The target is a B box-type domain-containing protein from Mesangiospermae.

Target sequence: MGYICDFCGEQRSMVYCRSDAACLCLSCDQIVHSANALSKRHSRTLLCERCNSQPALVRRVEERISLCQNCDWMGYGSSTSASTHKRQTINCYFGCPSVSELSSKWPFILDSPSGVDLLVSRSWV

Starting binder: PSPEEMMRQIKEFVRTSSLSPRQQLEYIQKNYGEPLGILERAFEISVRQVDNAESLEEKREAVGAFIKGIEPMNQ

All structures and binding effects described here are inferred by computation, not observed in experiments.

## Candidate 1

Incorporating I45L + F66M is predicted to reduce affinity relative to the starting binder, which serves as the template until a candidate improves on it. In the binder's third helix, I45 rests against target F7, D20 and A22, while F66 in the fourth helix only grazes F7. The candidate cannot be placed reliably. Both replacements stay hydrophobic, so shape may be what matters.

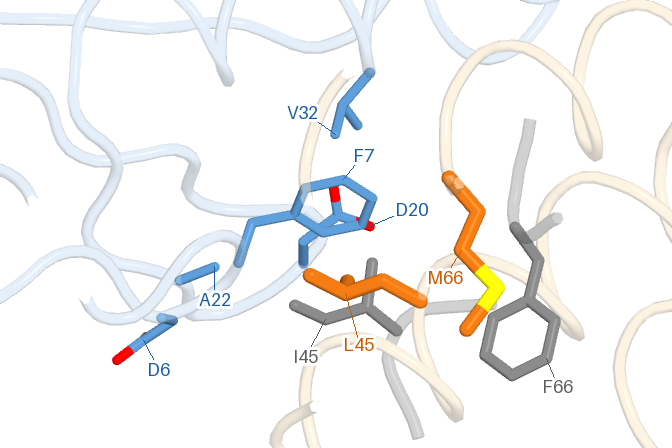
I45L + F66M near target F7, D20 and A22, with old side chains gray, new ones orange and target residues blue. In every panel, a dashed line is a polar contact in that particular model; the text goes by what most predictions agree on, which may be fewer bonds.

## Candidate 2

Given A42E + E58K, the model would expect greatly diminished binding. In the template, binder A42 lies against target F7, and E58 against target N36. No dependable complex emerges. A carboxylate probably suits the aromatic ring poorly, though the charge reversal at 58 could also be responsible.

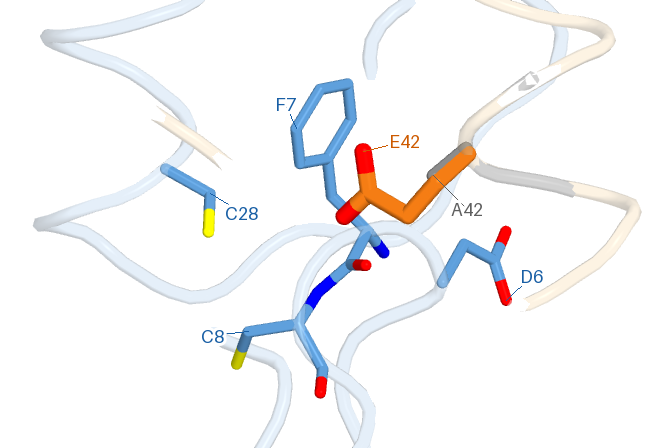
A42E, overlaid on the template's pose, near target D6 and F7.

## Candidate 3

Per the model, A65G + F66M probably lowers affinity for the target. Binder A65, in helix 4, sits against target I31, whereas glycine only skims I31 and F7. M66 brushes target F7 much as phenylalanine does. Losing alanine's methyl group plausibly loosens the fit, and glycine also tends to destabilize helices.

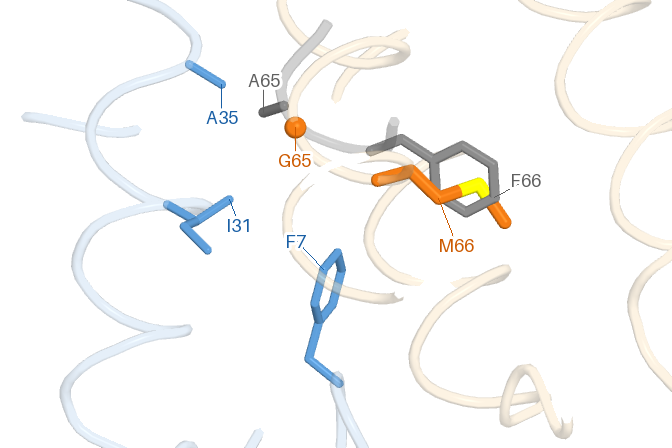
A65G + F66M beside target F7, I31 and A35.

## Candidate 4

With R41L + A62D in place, predicted binding falls sharply. Binder R41 lies along target D6, forms a salt bridge with it and hydrogen-bonds to the backbone of target A21. Leucine can make neither polar interaction, and D62 adds charge where alanine lightly meets target A35 and N36. Either could explain why the binder's position becomes uncertain.

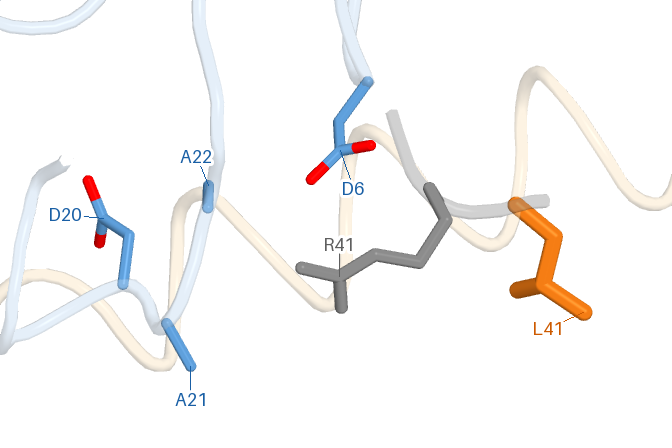
R41L, overlaid on the template's pose, near target D6, D20 and A21.

## Candidate 5

Incorporating I45Y + E58P is expected to reduce affinity greatly. The template's contacts from I45 to target F7, D20 and A22, and from E58 to target N36, give way to an unresolved interface. Tyrosine may be too bulky for the isoleucine site, while proline may distort the binder's fourth helix.

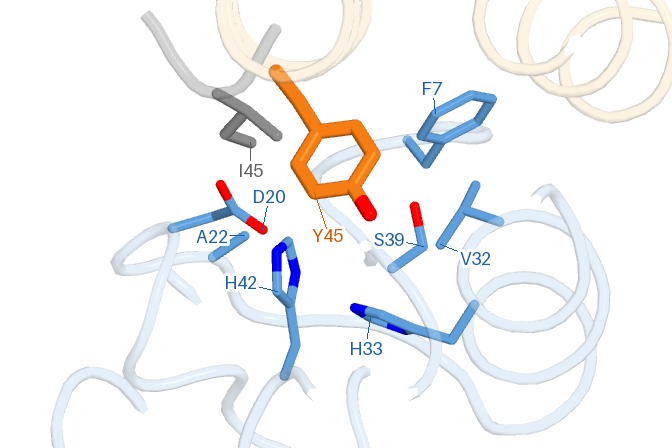
I45Y among target F7, D20, A22 and V32.

## Candidate 6

Given L39F + R48W, the model would expect diminished binding. Binder L39, in the loop before helix 3, leans on target D6, and R48 sits at the fringe of target S19, D20 and A21. The candidate has no trustworthy placement. Large rings may suit these rather polar surroundings poorly.

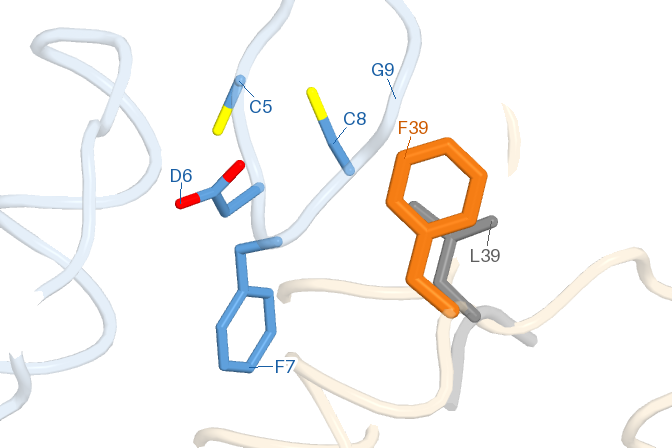
L39F beside target D6, F7 and G9.

## Candidate 7

Per the model, G69S + I70M probably lowers affinity. Both binder positions are in helix 4 and make only glancing contact, G69 with target F7 and I31, and I70 with F7. The new complex is uncertain. Glycine may let the helix approach closely, but such faint contacts do not settle the cause.

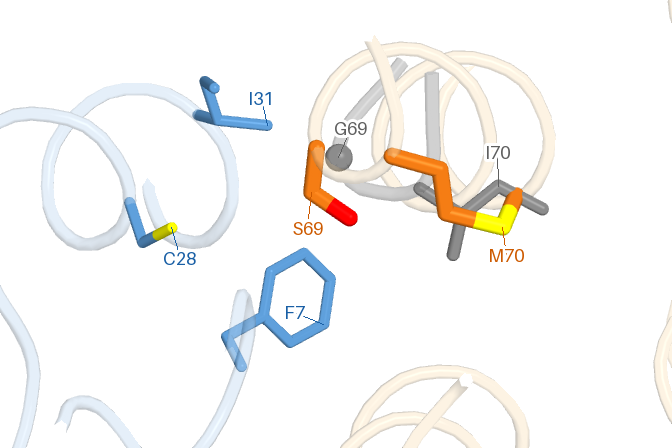
G69S + I70M near target F7, C28 and I31.

## Candidate 8

With E58L + A62S in place, computed binding falls steeply. Binder E58 meets target N36 and A62 borders A35 and N36, but the model cannot settle on an arrangement for their replacements. Lysine, proline and leucine at 58 all accompany large losses, suggesting that glutamate suits this polar spot, although none is tested alone.

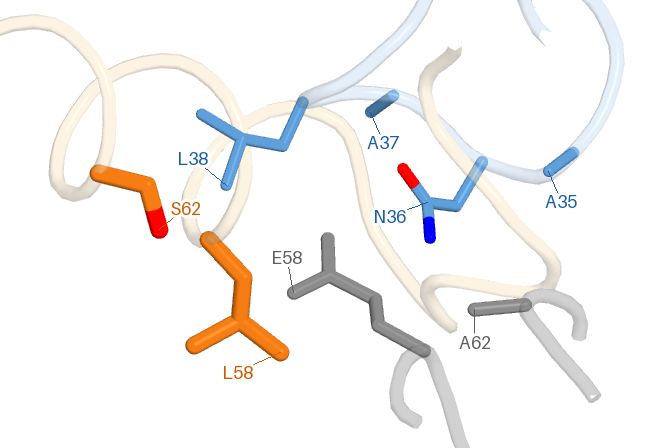
E58L + A62S, overlaid on the template's pose, near target A35 and N36.

## Candidate 9

Incorporating Q49L + M73R is predicted to boost affinity, and this candidate becomes the template. In helix 3, binder Q49 hydrogen-bonds to target S39 and the backbone of V32; leucine gives up those bonds and simply rests against S39. In helix 4, M73 lies against target E10 and Q11, whereas arginine forms a salt bridge with E10. The new charge pair is a plausible benefit, but the two replacements cannot be separated.

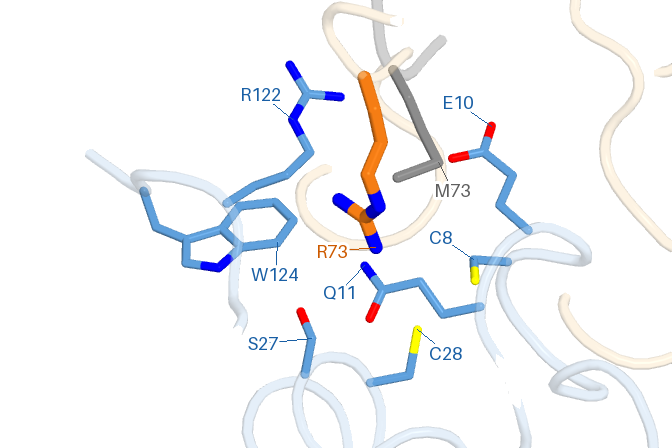
M73R near target C8, E10 and Q11.

## Candidate 10

Given R48I + K68A, the model would expect much weaker binding than the new template's. Binder R48 is just within reach of target S19 and D20, and K68 lies against target I31. No reliable binding mode remains. Alanine probably cannot cover I31 as lysine's long hydrocarbon stem does, and isoleucine removes a positive charge near D20.

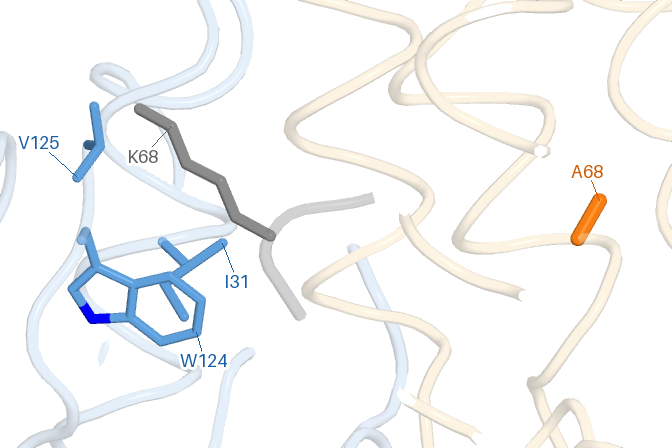
K68A, overlaid on the template's pose, near target I31 and W124.

## Candidate 11

Per the model, L39Y + E71Q probably lowers affinity. Binder L39 contacts target D6, but tyrosine meets target G9 instead. Neither glutamate nor glutamine at binder position 71 keeps a consistent hold on the target. The lost D6 contact is the more visible explanation, though removing a charge could act indirectly.

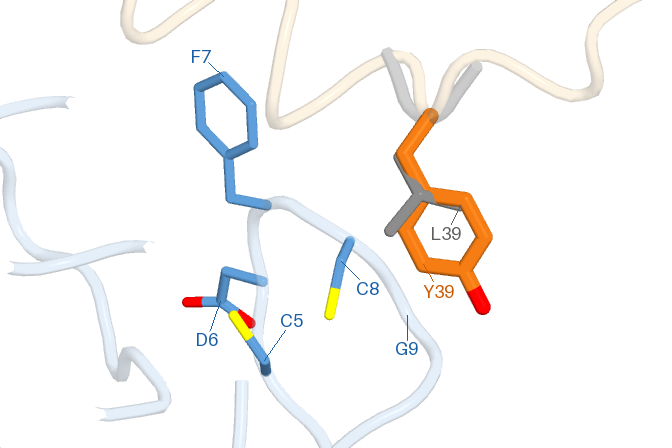
L39Y beside target D6, F7 and G9.

## Candidate 12

With S18T + R41K in place, predicted binding rises, making this the template. Binder loop position 18 has no lasting target contact before or after. In the outgoing template, R41 touches target D6 and hydrogen-bonds to the backbone of D20 and A21; lysine keeps these interactions and also reaches A22.

Elsewhere, binder I45 and L49 gain contact with target V32, and R48 forms a salt bridge with target D20. Binder L49 leaves target S39, and E58 loses a backbone hydrogen bond to target N36. The gain may therefore reflect a resettling of helix 3 as a whole.

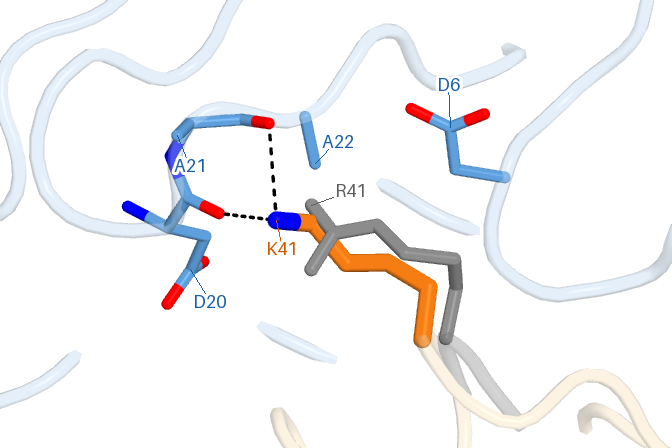
R41K among target D6, D20, A21 and A22.

## Candidate 13

Incorporating K41P + K68M is expected to reduce affinity. Proline at binder position 41 still touches target D6, but loses A22 and the hydrogen bonds to the D20 and A21 backbone. Binder M68 keeps target I31 and adds R122 and W124. That extra contact apparently does not compensate for losing lysine's hydrogen bonds.

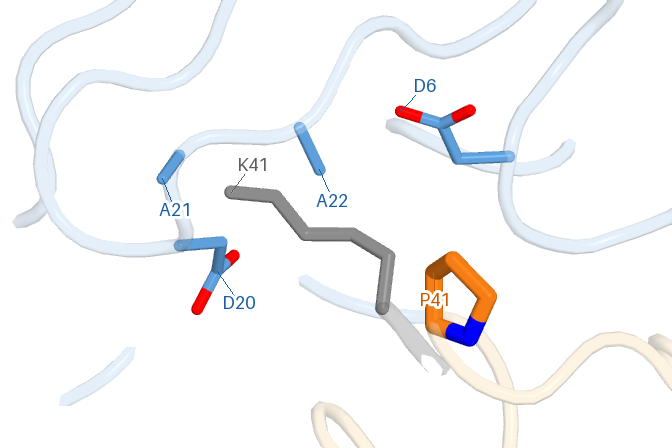
K41P near target D6, D20, A21 and A22.

## Candidate 14

Given L39W + A65W, the model would expect severely diminished binding. Binder L39 rests on target D6 and A65 on target I31, but with two tryptophans the interface is poorly defined. Position 65 may have room for little more than a methyl group, and all three aromatics tried at 39 accompany losses.

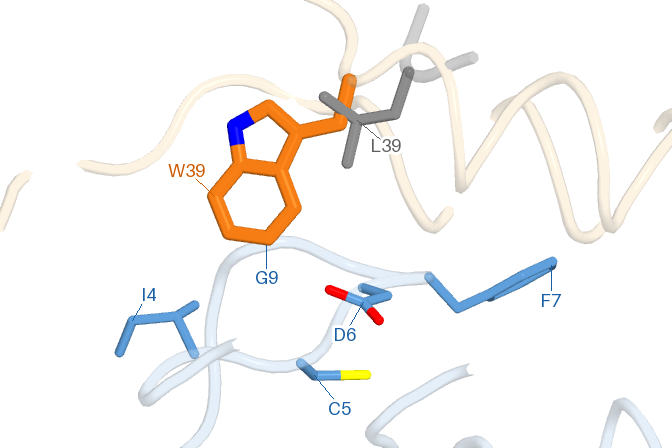
L39W beside target C5, D6, F7 and G9.

## Candidate 15

Per the model, K41I + R73L probably lowers affinity substantially. Binder K41 contacts target D6 and A22 and bonds to the D20 and A21 backbone. Binder R73 now lies against target C8 and E10, with its own backbone hydrogen-bonded to E10. The candidate finds no convincing placement, perhaps because it removes two positive charges facing acidic residues.

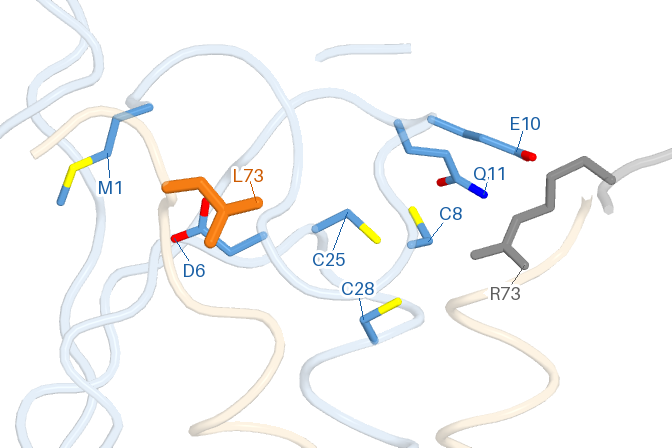
R73L, overlaid on the template's pose, near target C8, E10 and Q11.

## Candidate 16

With A42L + G69N in place, modelled binding drops heavily. Binder A42 sits against target F7, while G69 grazes F7 and C8. Both replacements add bulk beside the same ring, so crowding is a reasonable explanation for the uncertain complex.

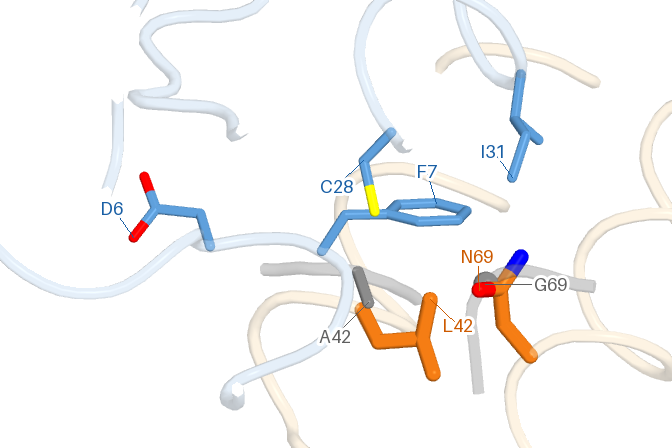
A42L + G69N around target F7, C28 and I31.

## Candidate 17

Incorporating A42V + I45M is predicted to reduce affinity greatly. Binder A42 and I45 both meet target F7, and I45 also touches D20 and V32. The model cannot place the candidate with confidence. Although hydrophobic character is preserved, this patch seems to demand the particular shapes of alanine, isoleucine or both.

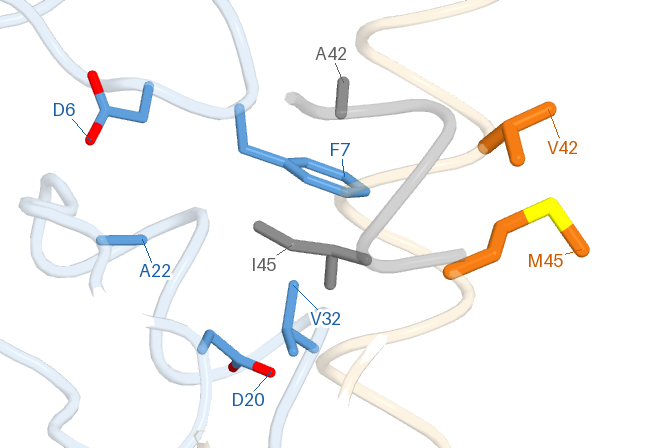
A42V + I45M, overlaid on the template's pose, near target F7, D20 and V32.

## Candidate 18

Given N52T + P72I, the model would expect improved binding, so this becomes the template. In helix 3, binder T52 keeps asparagine's contact with target L38 and adds a hydrogen bond to N36. In helix 4, P72 only brushes target E10, whereas isoleucine settles against C8 and Q11. Binder E61 also gains contact with target A35, and R73 hydrogen-bonds to the backbone of target G9. Either replacement could help, and removing proline may also steady the helix.

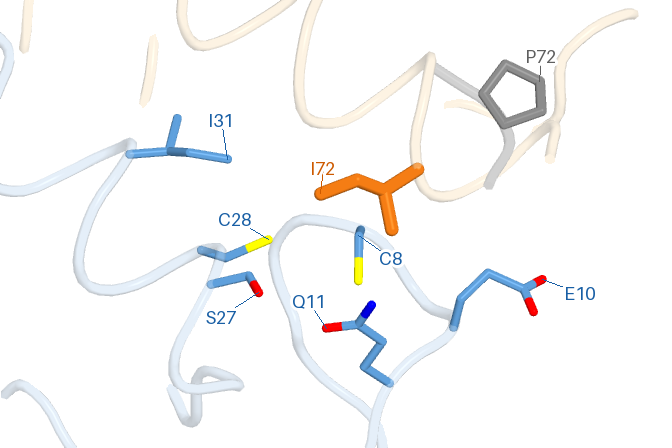
P72I near target C8, E10 and Q11.

## Candidate 19

Per the model, L49Y + R73F probably lowers affinity by a wide margin. Binder L49 nestles against target V32 and A35, with its backbone hydrogen-bonded to N36, while R73 bonds to the target's G9 backbone. No credible arrangement survives. Tyrosine may overfill the leucine site, and phenylalanine's ring cannot replace arginine's hydrogen bond.

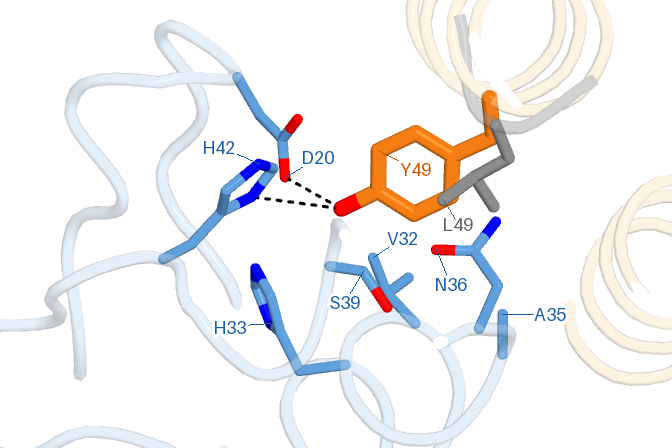
L49Y near target V32, A35, N36 and S39.

## What the target wants

The best design is candidate 18, which carries S18T + R41K + Q49L + N52T + P72I + M73R. It is predicted to bind far better than the starting binder, through a confidently modelled interface.

Final binder: PSPEEMMRQIKEFVRTSTLSPRQQLEYIQKNYGEPLGILEKAFEISVRLVDTAESLEEKREAVGAFIKGIEIRNQ

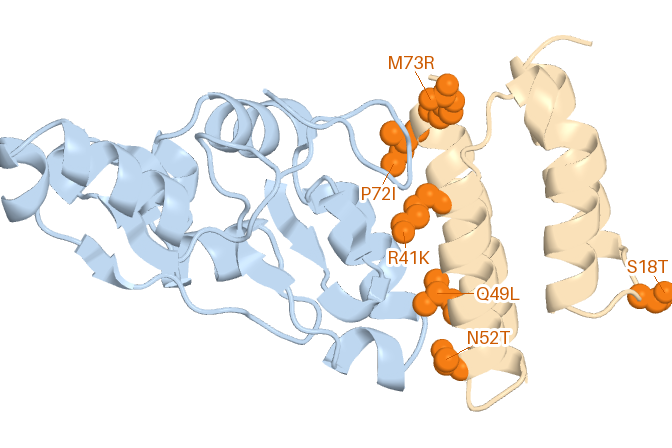
The final complex, with the target pale blue, the binder pale orange and side chains that differ from the start as orange spheres.

Because replacements always come in pairs, preferences at single positions remain inferences. The predictions favor a closely fitted hydrophobic center on binder helices 3 and 4: A42 and I45 against target F7, I45 and L49 against V32, and A65 and the stem of K68 against I31. Beside it, they favor binder L39 at target D6 and G9, and I72 at C8 and Q11.

Around that center, the predictions favor polar partners. On the binder, K41 donates hydrogen bonds to the target's D20 and A21 backbone, R48 pairs with target D20, and R73 reaches the target's G9 backbone. Binder T52 bonds to target N36, while E58 meets N36 and the A37 backbone.

On the binder, the predictions argue against enlarging A42, A62 or G69, resizing A65, reshaping I45 or replacing E58. They also disfavor aromatic rings at 39 or 49, and trading the positive side chains at 41, 48, 68 and 73 for hydrophobic ones.